Designing a minibinder against bacterial acyl-CoA thioesterase

Target sequence: MYKPYFRAIPGAPPPLRLTLNRQVRFEEVDSMGVVWHGRYPSFFEDGRVALGRRYGISYSDFIREGVPVPVRQIQIDYCHPLRFEDEFEIETILHWSDAARINFEYAIRNLQGRLVATGCTVQLMLDRDFNLLLGPPPFFAEFLRRWRQGDLV

Starting binder sequence: REYEKITISRDTAENLYLFDLITEEELEALIADVNGESDEVLSIEFKLAGKEKYLYSSNGEFYLYD

Structure prediction before any mutation:
Amino acid sequence: MYKPYFRAIPGAPPPLRLTLNRQVRFEEVDSMGVVWHGRYPSFFEDGRVALGRRYGISYSDFIREGVPVPVRQIQIDYCHPLRFEDEFEIETILHWSDAARINFEYAIRNLQGRLVATGCTVQLMLDRDFNLLLGPPPFFAEFLRRWRQGDLV
Amino acid sequence: REYEKITISRDTAENLYLFDLITEEELEALIADVNGESDEVLSIEFKLAGKEKYLYSSNGEFYLYD
């Protein structure tokens, strides 16, 4: 069992989850025959992109609204290796926050259900001059409202 | 002077700290206030986008001034 990355928030709606399936590519493997540790942020990004597209909070939506969302923090815990042509799942979990930030958790598992890696990213929402926003922009506030009210599909 | 009533969650307080706008002591004080663990009036000054901001807290309500 790994420790939680984000505190429980009383009254928060359930996290949003999306699972992708991938297969390890030749270019992702290092000279030791395992996926190079530096590839896992890209796997996390794959999951975050898919979840964001699913709910209308993709990078394209943030770009359209003029709201940079850089990753401010990333944590990765490496549990077991992946090898060339291994199949794996990327579970992406969006945790509730009403601040100008996005709290993503990730769990990567192989086909045997074994935990390969876990982690999290925190993105901060900024204005066009890269100053911190004190609250979510209108389009994201609407997504949060729908999430809390159970109006997401 | 006009003020804006603002909602401050723990995550907003953490954002301010991560962006170096408040100190660790100020973060701890904000979190205690958000959690209802303090009955003291809280006052924090920080600079955002080159402008001074004043954050006041009383009875779990937050107010922001320029």
């Amino acid at each position: 069992m790994y420790k939680p990355y984000f505190r429980a928030i009383p009254g928060a709606p359930p996290p949003l989850r999306l699972t992708l399936n991938r297969q390890v590519r030749f270019e992702e493997v290092d000279s030791m025959g395992v996926v190079w540790h530096g590839r896992y942020p890209s796997f996390f990004e794959d999951g975050r992109v898919a979840l964001g597209r699913r709910y209308g909070i993709s990078y394209s939506d943030f770009i359209r609204e003029g709201v940079p969302v850089p990753v401010r923090q990333i944590q990765i815990d490496y549990c077991h290796p992946l090898r060339f042509e291994d199949e794996f799942e990327i579970e992406t979990i969006l945790h509730w926050s009403d601040a100008a930030r996005i709290n993503f958790e990730y769990a990567i598992r192989n086909l045997q259900g074994r935990l390969v890696a876990t982690g999290c990213t925190v993105q901060l929402m900024l204005d066009r001059d890269f100053n911190l926003l004190l609250g979510p922009p209108p389009f994201f506030a609407e997504f949060l409202r729908r999430w809390r009210q159970g109006d997401l599909v | 002077r006009e003020y804006e009533k603002i909602t401050i969650s723990r995550d907003t307080a953490e954002n301010l700290y991560l962006f170096d706008l408040i100190t660790e002591e100020e973060l701890e004080a904000l979190i205690a206030d958000v959690n209802g663990e303090s009955d003291e009036v809280l006052s924090i000054e920080f600079k955002l986008a080159g402008k001074e901001k004043y954050l006041y807290s009383s009875n779990g309500e937050f107010y922001l001034y320029d």

None of these binders has been made or tested; all structures and binding effects are computed predictions.

1. Q: Does the binder mutation pair Asn15Tyr + Leu18Phe improve predicted binding? A: No, it makes predicted binding far worse. In the binder's first helix, Asn15 hydrogen-bonds to target Arg101 and the Ala100 backbone, while Leu18 rests against target Gln73 and hydrogen-bonds through its backbone to target Arg72. The variant cannot be placed reliably, so its contacts are unknown. The rings may be too bulky, but neither is tried alone. The starting design remains the parent sequence, the best so far, on which the next step builds.

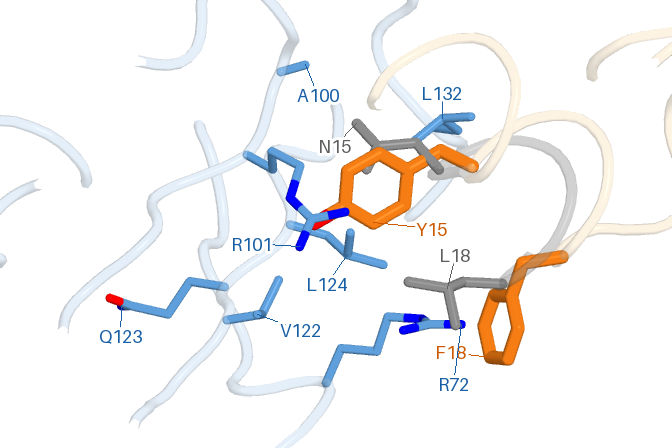
Asn15Tyr + Leu18Phe, with old side chains gray, new ones orange and target residues blue, including Arg72, Ala100 and Arg101. Dashes in these pictures mark polar contacts in a single prediction; the text goes by what most predictions agree on, which may be fewer bonds.

2. Q: What is the predicted consequence of Arg10Gly + Leu21Met for target engagement? A: Probably weaker engagement, so neither is kept. Binder Arg10, in the first helix, lies against target Arg7 despite their like charges. Glycine removes the repulsion but also most of the contact, and may loosen the helix. Binder loop residue 21 gains fuller contact with target Leu132, and binder Asp11 gains a salt bridge to target Arg7, apparently without making up the difference.

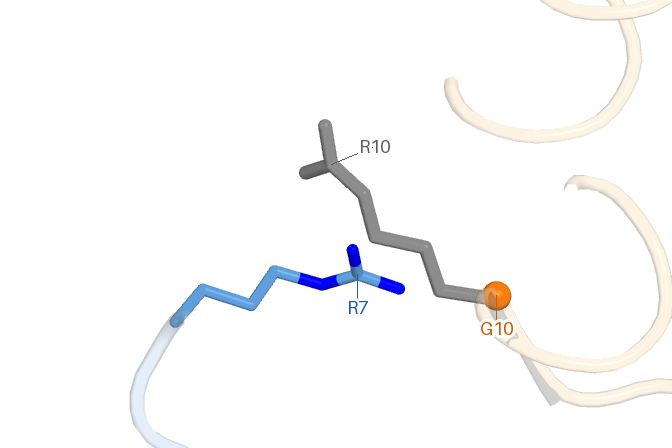
Arg10Gly beside target Arg7.

3. Q: Plainly, does Phe19Met help or harm binding? A: It is predicted to help, and the variant becomes the parent sequence. Binder Phe19, in the first helix, touches target Leu124, Leu126, Asn131 and Leu132. Methionine keeps only Leu124 and Leu132, while binder Leu21 now settles against Leu132 too. A slimmer, flexible side chain may fit this hydrophobic patch better than a rigid ring.

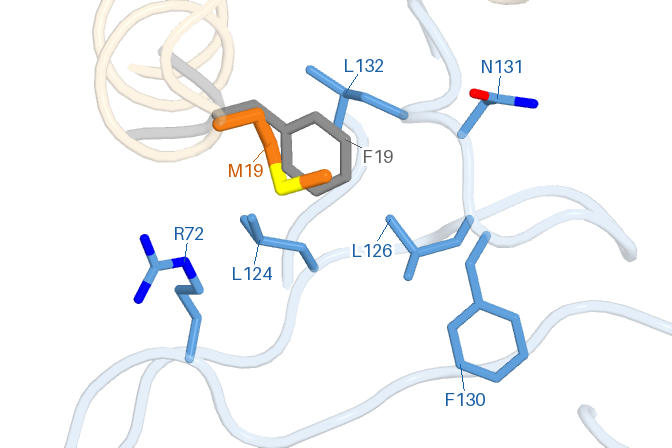
Phe19Met among target Leu124, Leu126, Asn131 and Leu132.

4. Q: Is Thr7His + Arg10His likely to strengthen binding? A: Yes, the prediction improves, and both mutations join the parent sequence. Binder loop residue Thr7 has no lasting target contact, whereas His7 lies against target Asp98 and hydrogen-bonds to it. Binder His10 stays against target Arg7, replacing a like-charge pairing with a hydrogen bond, as suits a mostly neutral, polar ring. Either mutation, or both, could supply the gain.

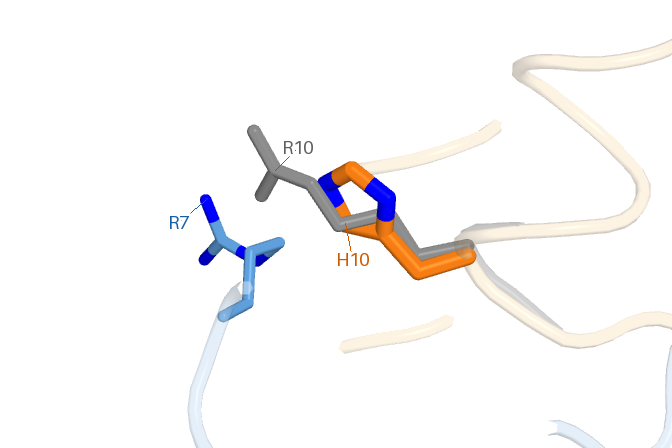
Arg10His beside target Arg7.

5. Q: Would the Glu52Thr variant bind more tightly or more loosely than the parent sequence? A: Neither; it is predicted to bind about as well, and is not kept. Neither side chain holds a target contact from this site in the binder's second strand. Binder Leu18 newly leans on target Arg72, with no evident benefit.

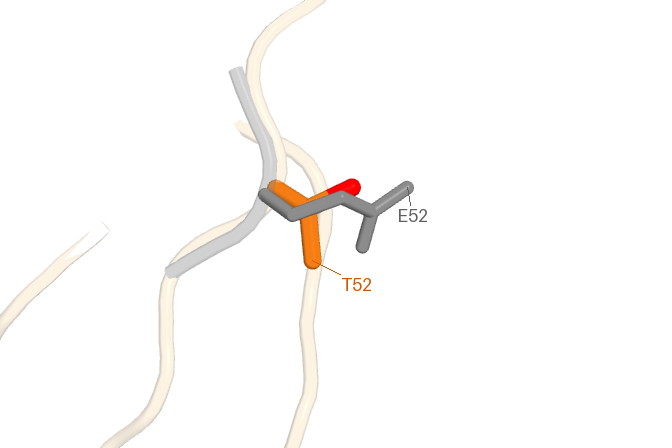
Glu52Thr, with no target residue near enough to draw.

6. Q: Will Asn15Lys + Ala49Gly let the binder engage the target more strongly? A: No, far less strongly in the prediction, and both are dropped. No dependable bound arrangement emerges. Lysine would bring a positive charge toward target Arg101, where binder Asn15 hydrogen-bonds, and glycine removes the methyl group of binder loop residue Ala49, which touches target Asn131. Together with step 1, this suggests that Asn15 matters, though neither step isolates it.

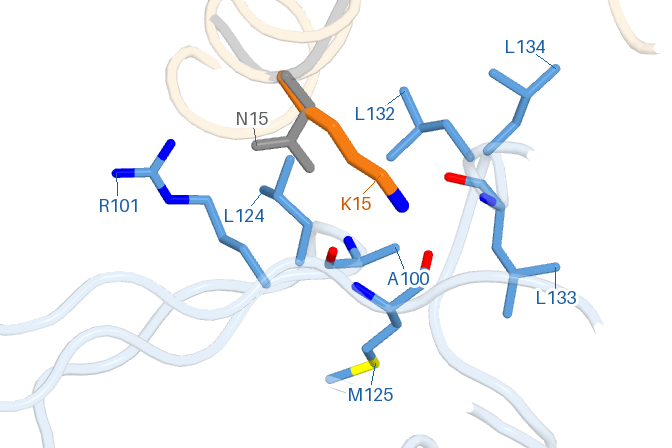
Asn15Lys overlaid on the parent's pose, near target Ala100, Arg101, Leu124 and Leu132.

7. Q: Does Leu27Lys improve binding to the target? A: No, it is predicted to be roughly neutral, and the parent sequence stands. This site in the binder's second helix has no persistent target contact before or after. The salt bridge from binder Glu14 to target Arg101 disappears, suggesting that it is dispensable.

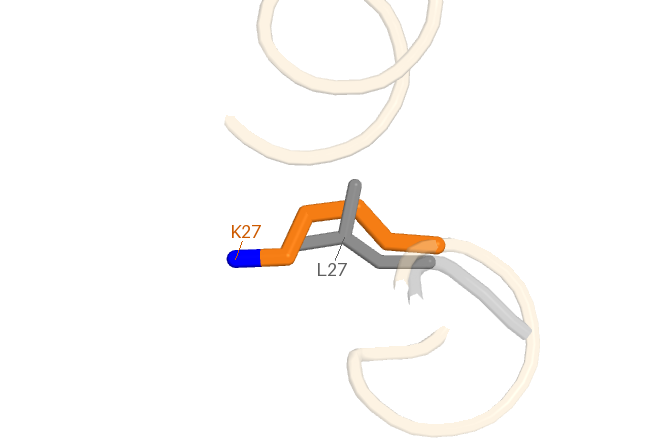
Leu27Lys, with no target residue within drawing range.

8. Q: What consequence is expected from Leu48Val? A: Probably weaker engagement, by the prediction, so leucine stays. From the binder's first strand, Leu48 reaches target Leu134. The shorter valine meets target Asn131 instead, and binder Ala49 loses its own contact there. Giving up a hydrophobic partner for a polar one plausibly explains the cost.

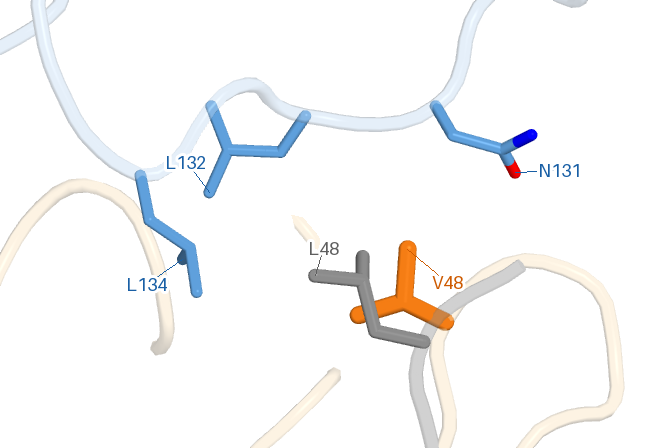
Leu48Val near target Asn131, Leu132 and Leu134.

9. Q: Does Met19Tyr + Leu48Tyr help or harm? A: It harms predicted binding, and neither is kept. Binder Tyr19 regains the target contacts of Phe19 and hydrogen-bonds to the target Phe130 backbone. Binder Tyr48 touches target Leu132 and Leu134 and hydrogen-bonds to the Leu132 backbone, while binder Ala49 loses target Asn131. The added contacts do not explain the decline, although a penalty for a ring at 19 would agree with step 3.

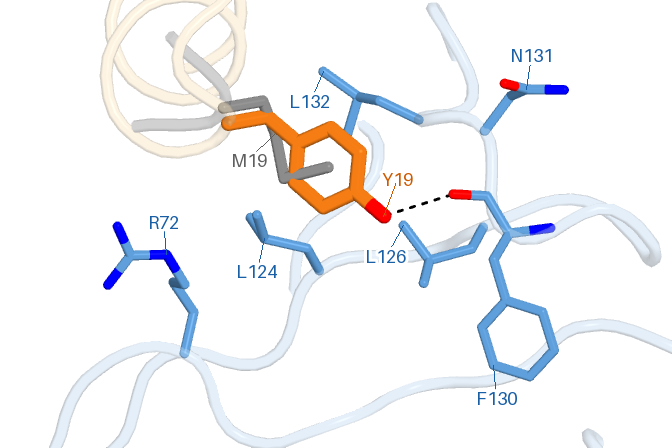
Met19Tyr among target Leu124, Leu126, Phe130, Asn131 and Leu132.

10. Q: Is Thr12Leu likely to strengthen binding? A: No, it is modelled as about neutral and is not kept. Binder Thr12, in the first helix, only grazes target Ala99 and Leu134. Leucine rests against Leu134, but binder Ile6 loses that same partner, so one hydrophobic contact may simply replace another.

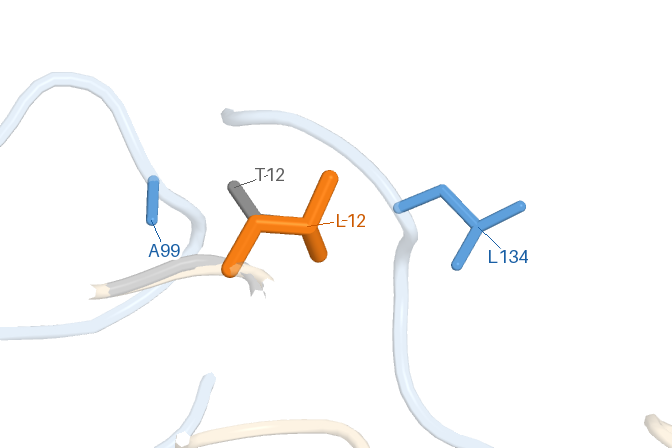
Thr12Leu near target Ala99 and Leu134.

11. Q: Would Glu25Asp + Val41Leu make binding tighter or looser? A: Neither; computed binding is about the same, and the parent sequence stands. These are conservative mutations in the binder's second helix and a loop, respectively, and neither site engages the target consistently before or after.

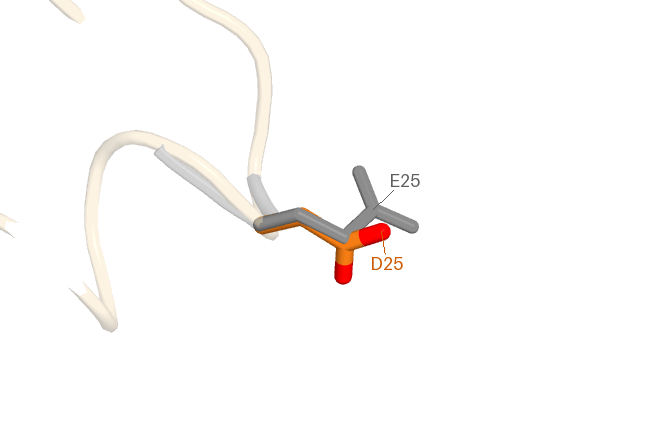
Glu25Asp, with no target residue close enough to show.

12. Q: Will Leu21Ala let the binder engage more strongly? A: No, it is expected to engage less strongly, so leucine stays. Alanine loses the contact between this binder loop and target Leu132, presumably because it is too short. Binder Ile6 also comes away from target Leu134.

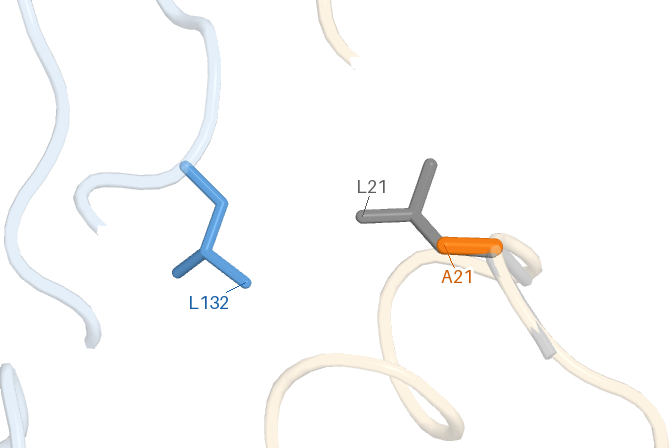
Leu21Ala beside target Leu132.

13. Q: Does Asp11Glu improve binding? A: No, it makes predicted binding worse and is dropped. From the binder's first helix, either acid hydrogen-bonds to target Ser97 and Asn103 and forms a salt bridge with target Arg101. The contacts therefore leave the result unexplained; perhaps the longer glutamate reaches the same partners with more strain.

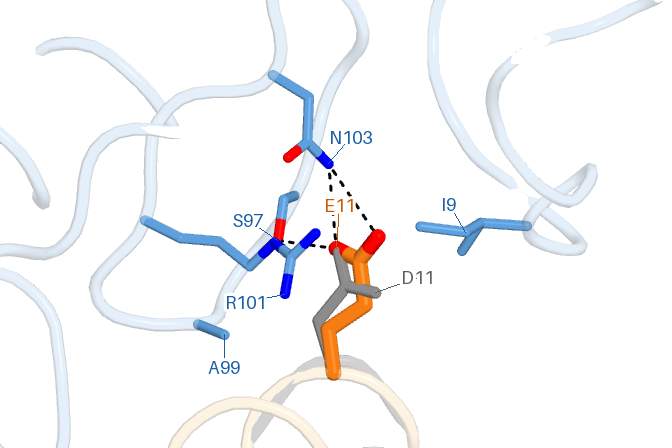
Asp11Glu among target Ser97, Arg101 and Asn103.

14. Q: What is the predicted consequence of Leu21Phe? A: Probably weaker engagement, so the parent sequence is unchanged. Phenylalanine still touches target Leu132, and binder Glu14 gains a salt bridge to target Arg7, so the contacts offer no clear cause. With step 12, this suggests that leucine's size and shape matter here, beyond its hydrophobicity.

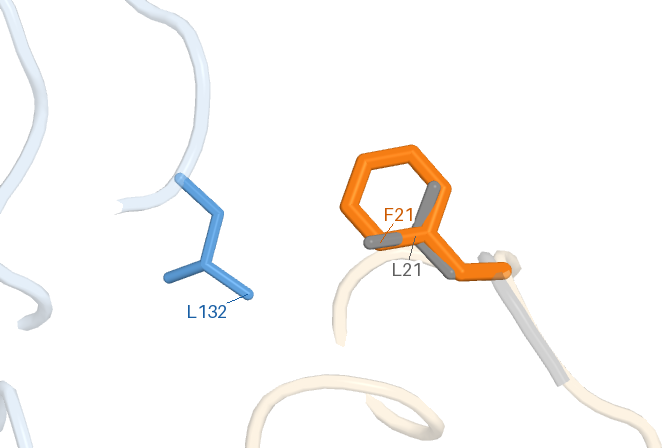
Leu21Phe beside target Leu132.

15. Q: Put plainly, does Leu16Val + Leu64Asn help or harm? A: It greatly harms predicted binding, and both are dropped. Binder Leu16, in the first helix, only brushes target Leu132 and Leu134, and binder Leu64, in the third strand, just skims Leu134. The variant has no trustworthy placement. Such light contacts hardly explain the loss. These leucines may support the binder's own fold, but their effects cannot be separated.

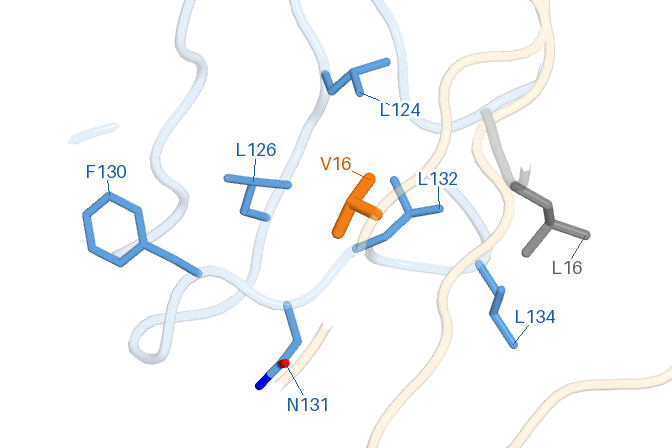
Leu16Val overlaid on the parent's pose, near target Leu132 and Leu134.

16. Q: Is Ile6Val + Leu48Thr likely to strengthen binding? A: No, it is predicted to weaken it, and neither is kept. Binder loop residue Ile6 and strand residue Leu48 both sit against target Leu134. Val6 scarcely reaches it, and Thr48 only grazes target Asn131. Reduced hydrophobic cover of Leu134 is a likely reason, in line with step 8, though each mutation's share is unknown.

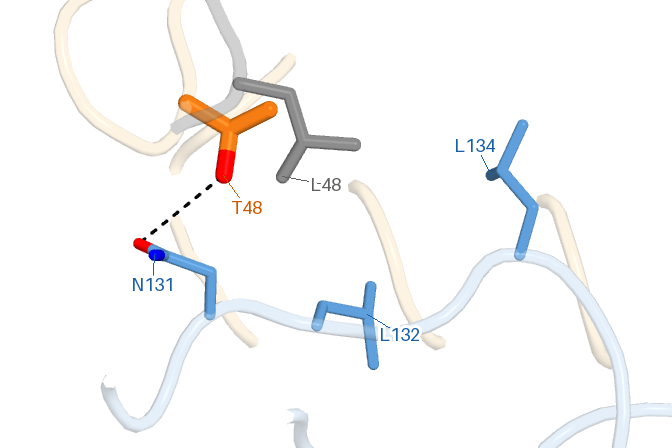
Leu48Thr near target Asn131, Leu132 and Leu134.

The best design overall carries Thr7His + Arg10His + Phe19Met. It is predicted to bind far better than the starting design, and its interface is modelled with confidence.

Final binder sequence: REYEKIHISHDTAENLYLMDLITEEELEALIADVNGESDEVLSIEFKLAGKEKYLYSSNGEFYLYD

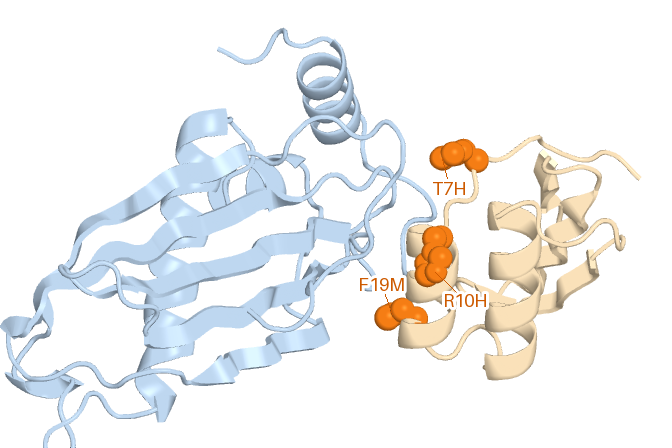
The whole final complex, with the target pale blue, the binder pale orange and the side chains changed by Thr7His + Arg10His + Phe19Met as orange spheres.

On the polar side of this interface, the predictions favor a short acid, binder Asp11, facing target Ser97, Arg101 and Asn103. They also appear to favor a small neutral amide, binder Asn15, against target Ala100 and Arg101. Histidines at binder positions 7 and 10, meeting target Asp98 and Arg7, are favored as a pair. Binder Ser9 also hydrogen-bonds to target Asp98, and binder Leu18 meets target Arg72 and Gln73, but their individual importance is untested.

On the hydrophobic side, the predictions favor medium-sized, non-aromatic side chains: binder Met19 against target Leu124 and Leu132, binder Leu21 against target Leu132, and binder Ile6 and Leu48 against target Leu134. They argue against lengthening binder Asp11, shortening Leu21 or Leu48, and placing rings at 19 or 21. On evidence from paired mutations only, they also discourage replacing binder Asn15, or Leu16 and Leu64 together. The mutations tried away from the interface make little predicted difference, and extra contacts alone do not ensure better predicted binding.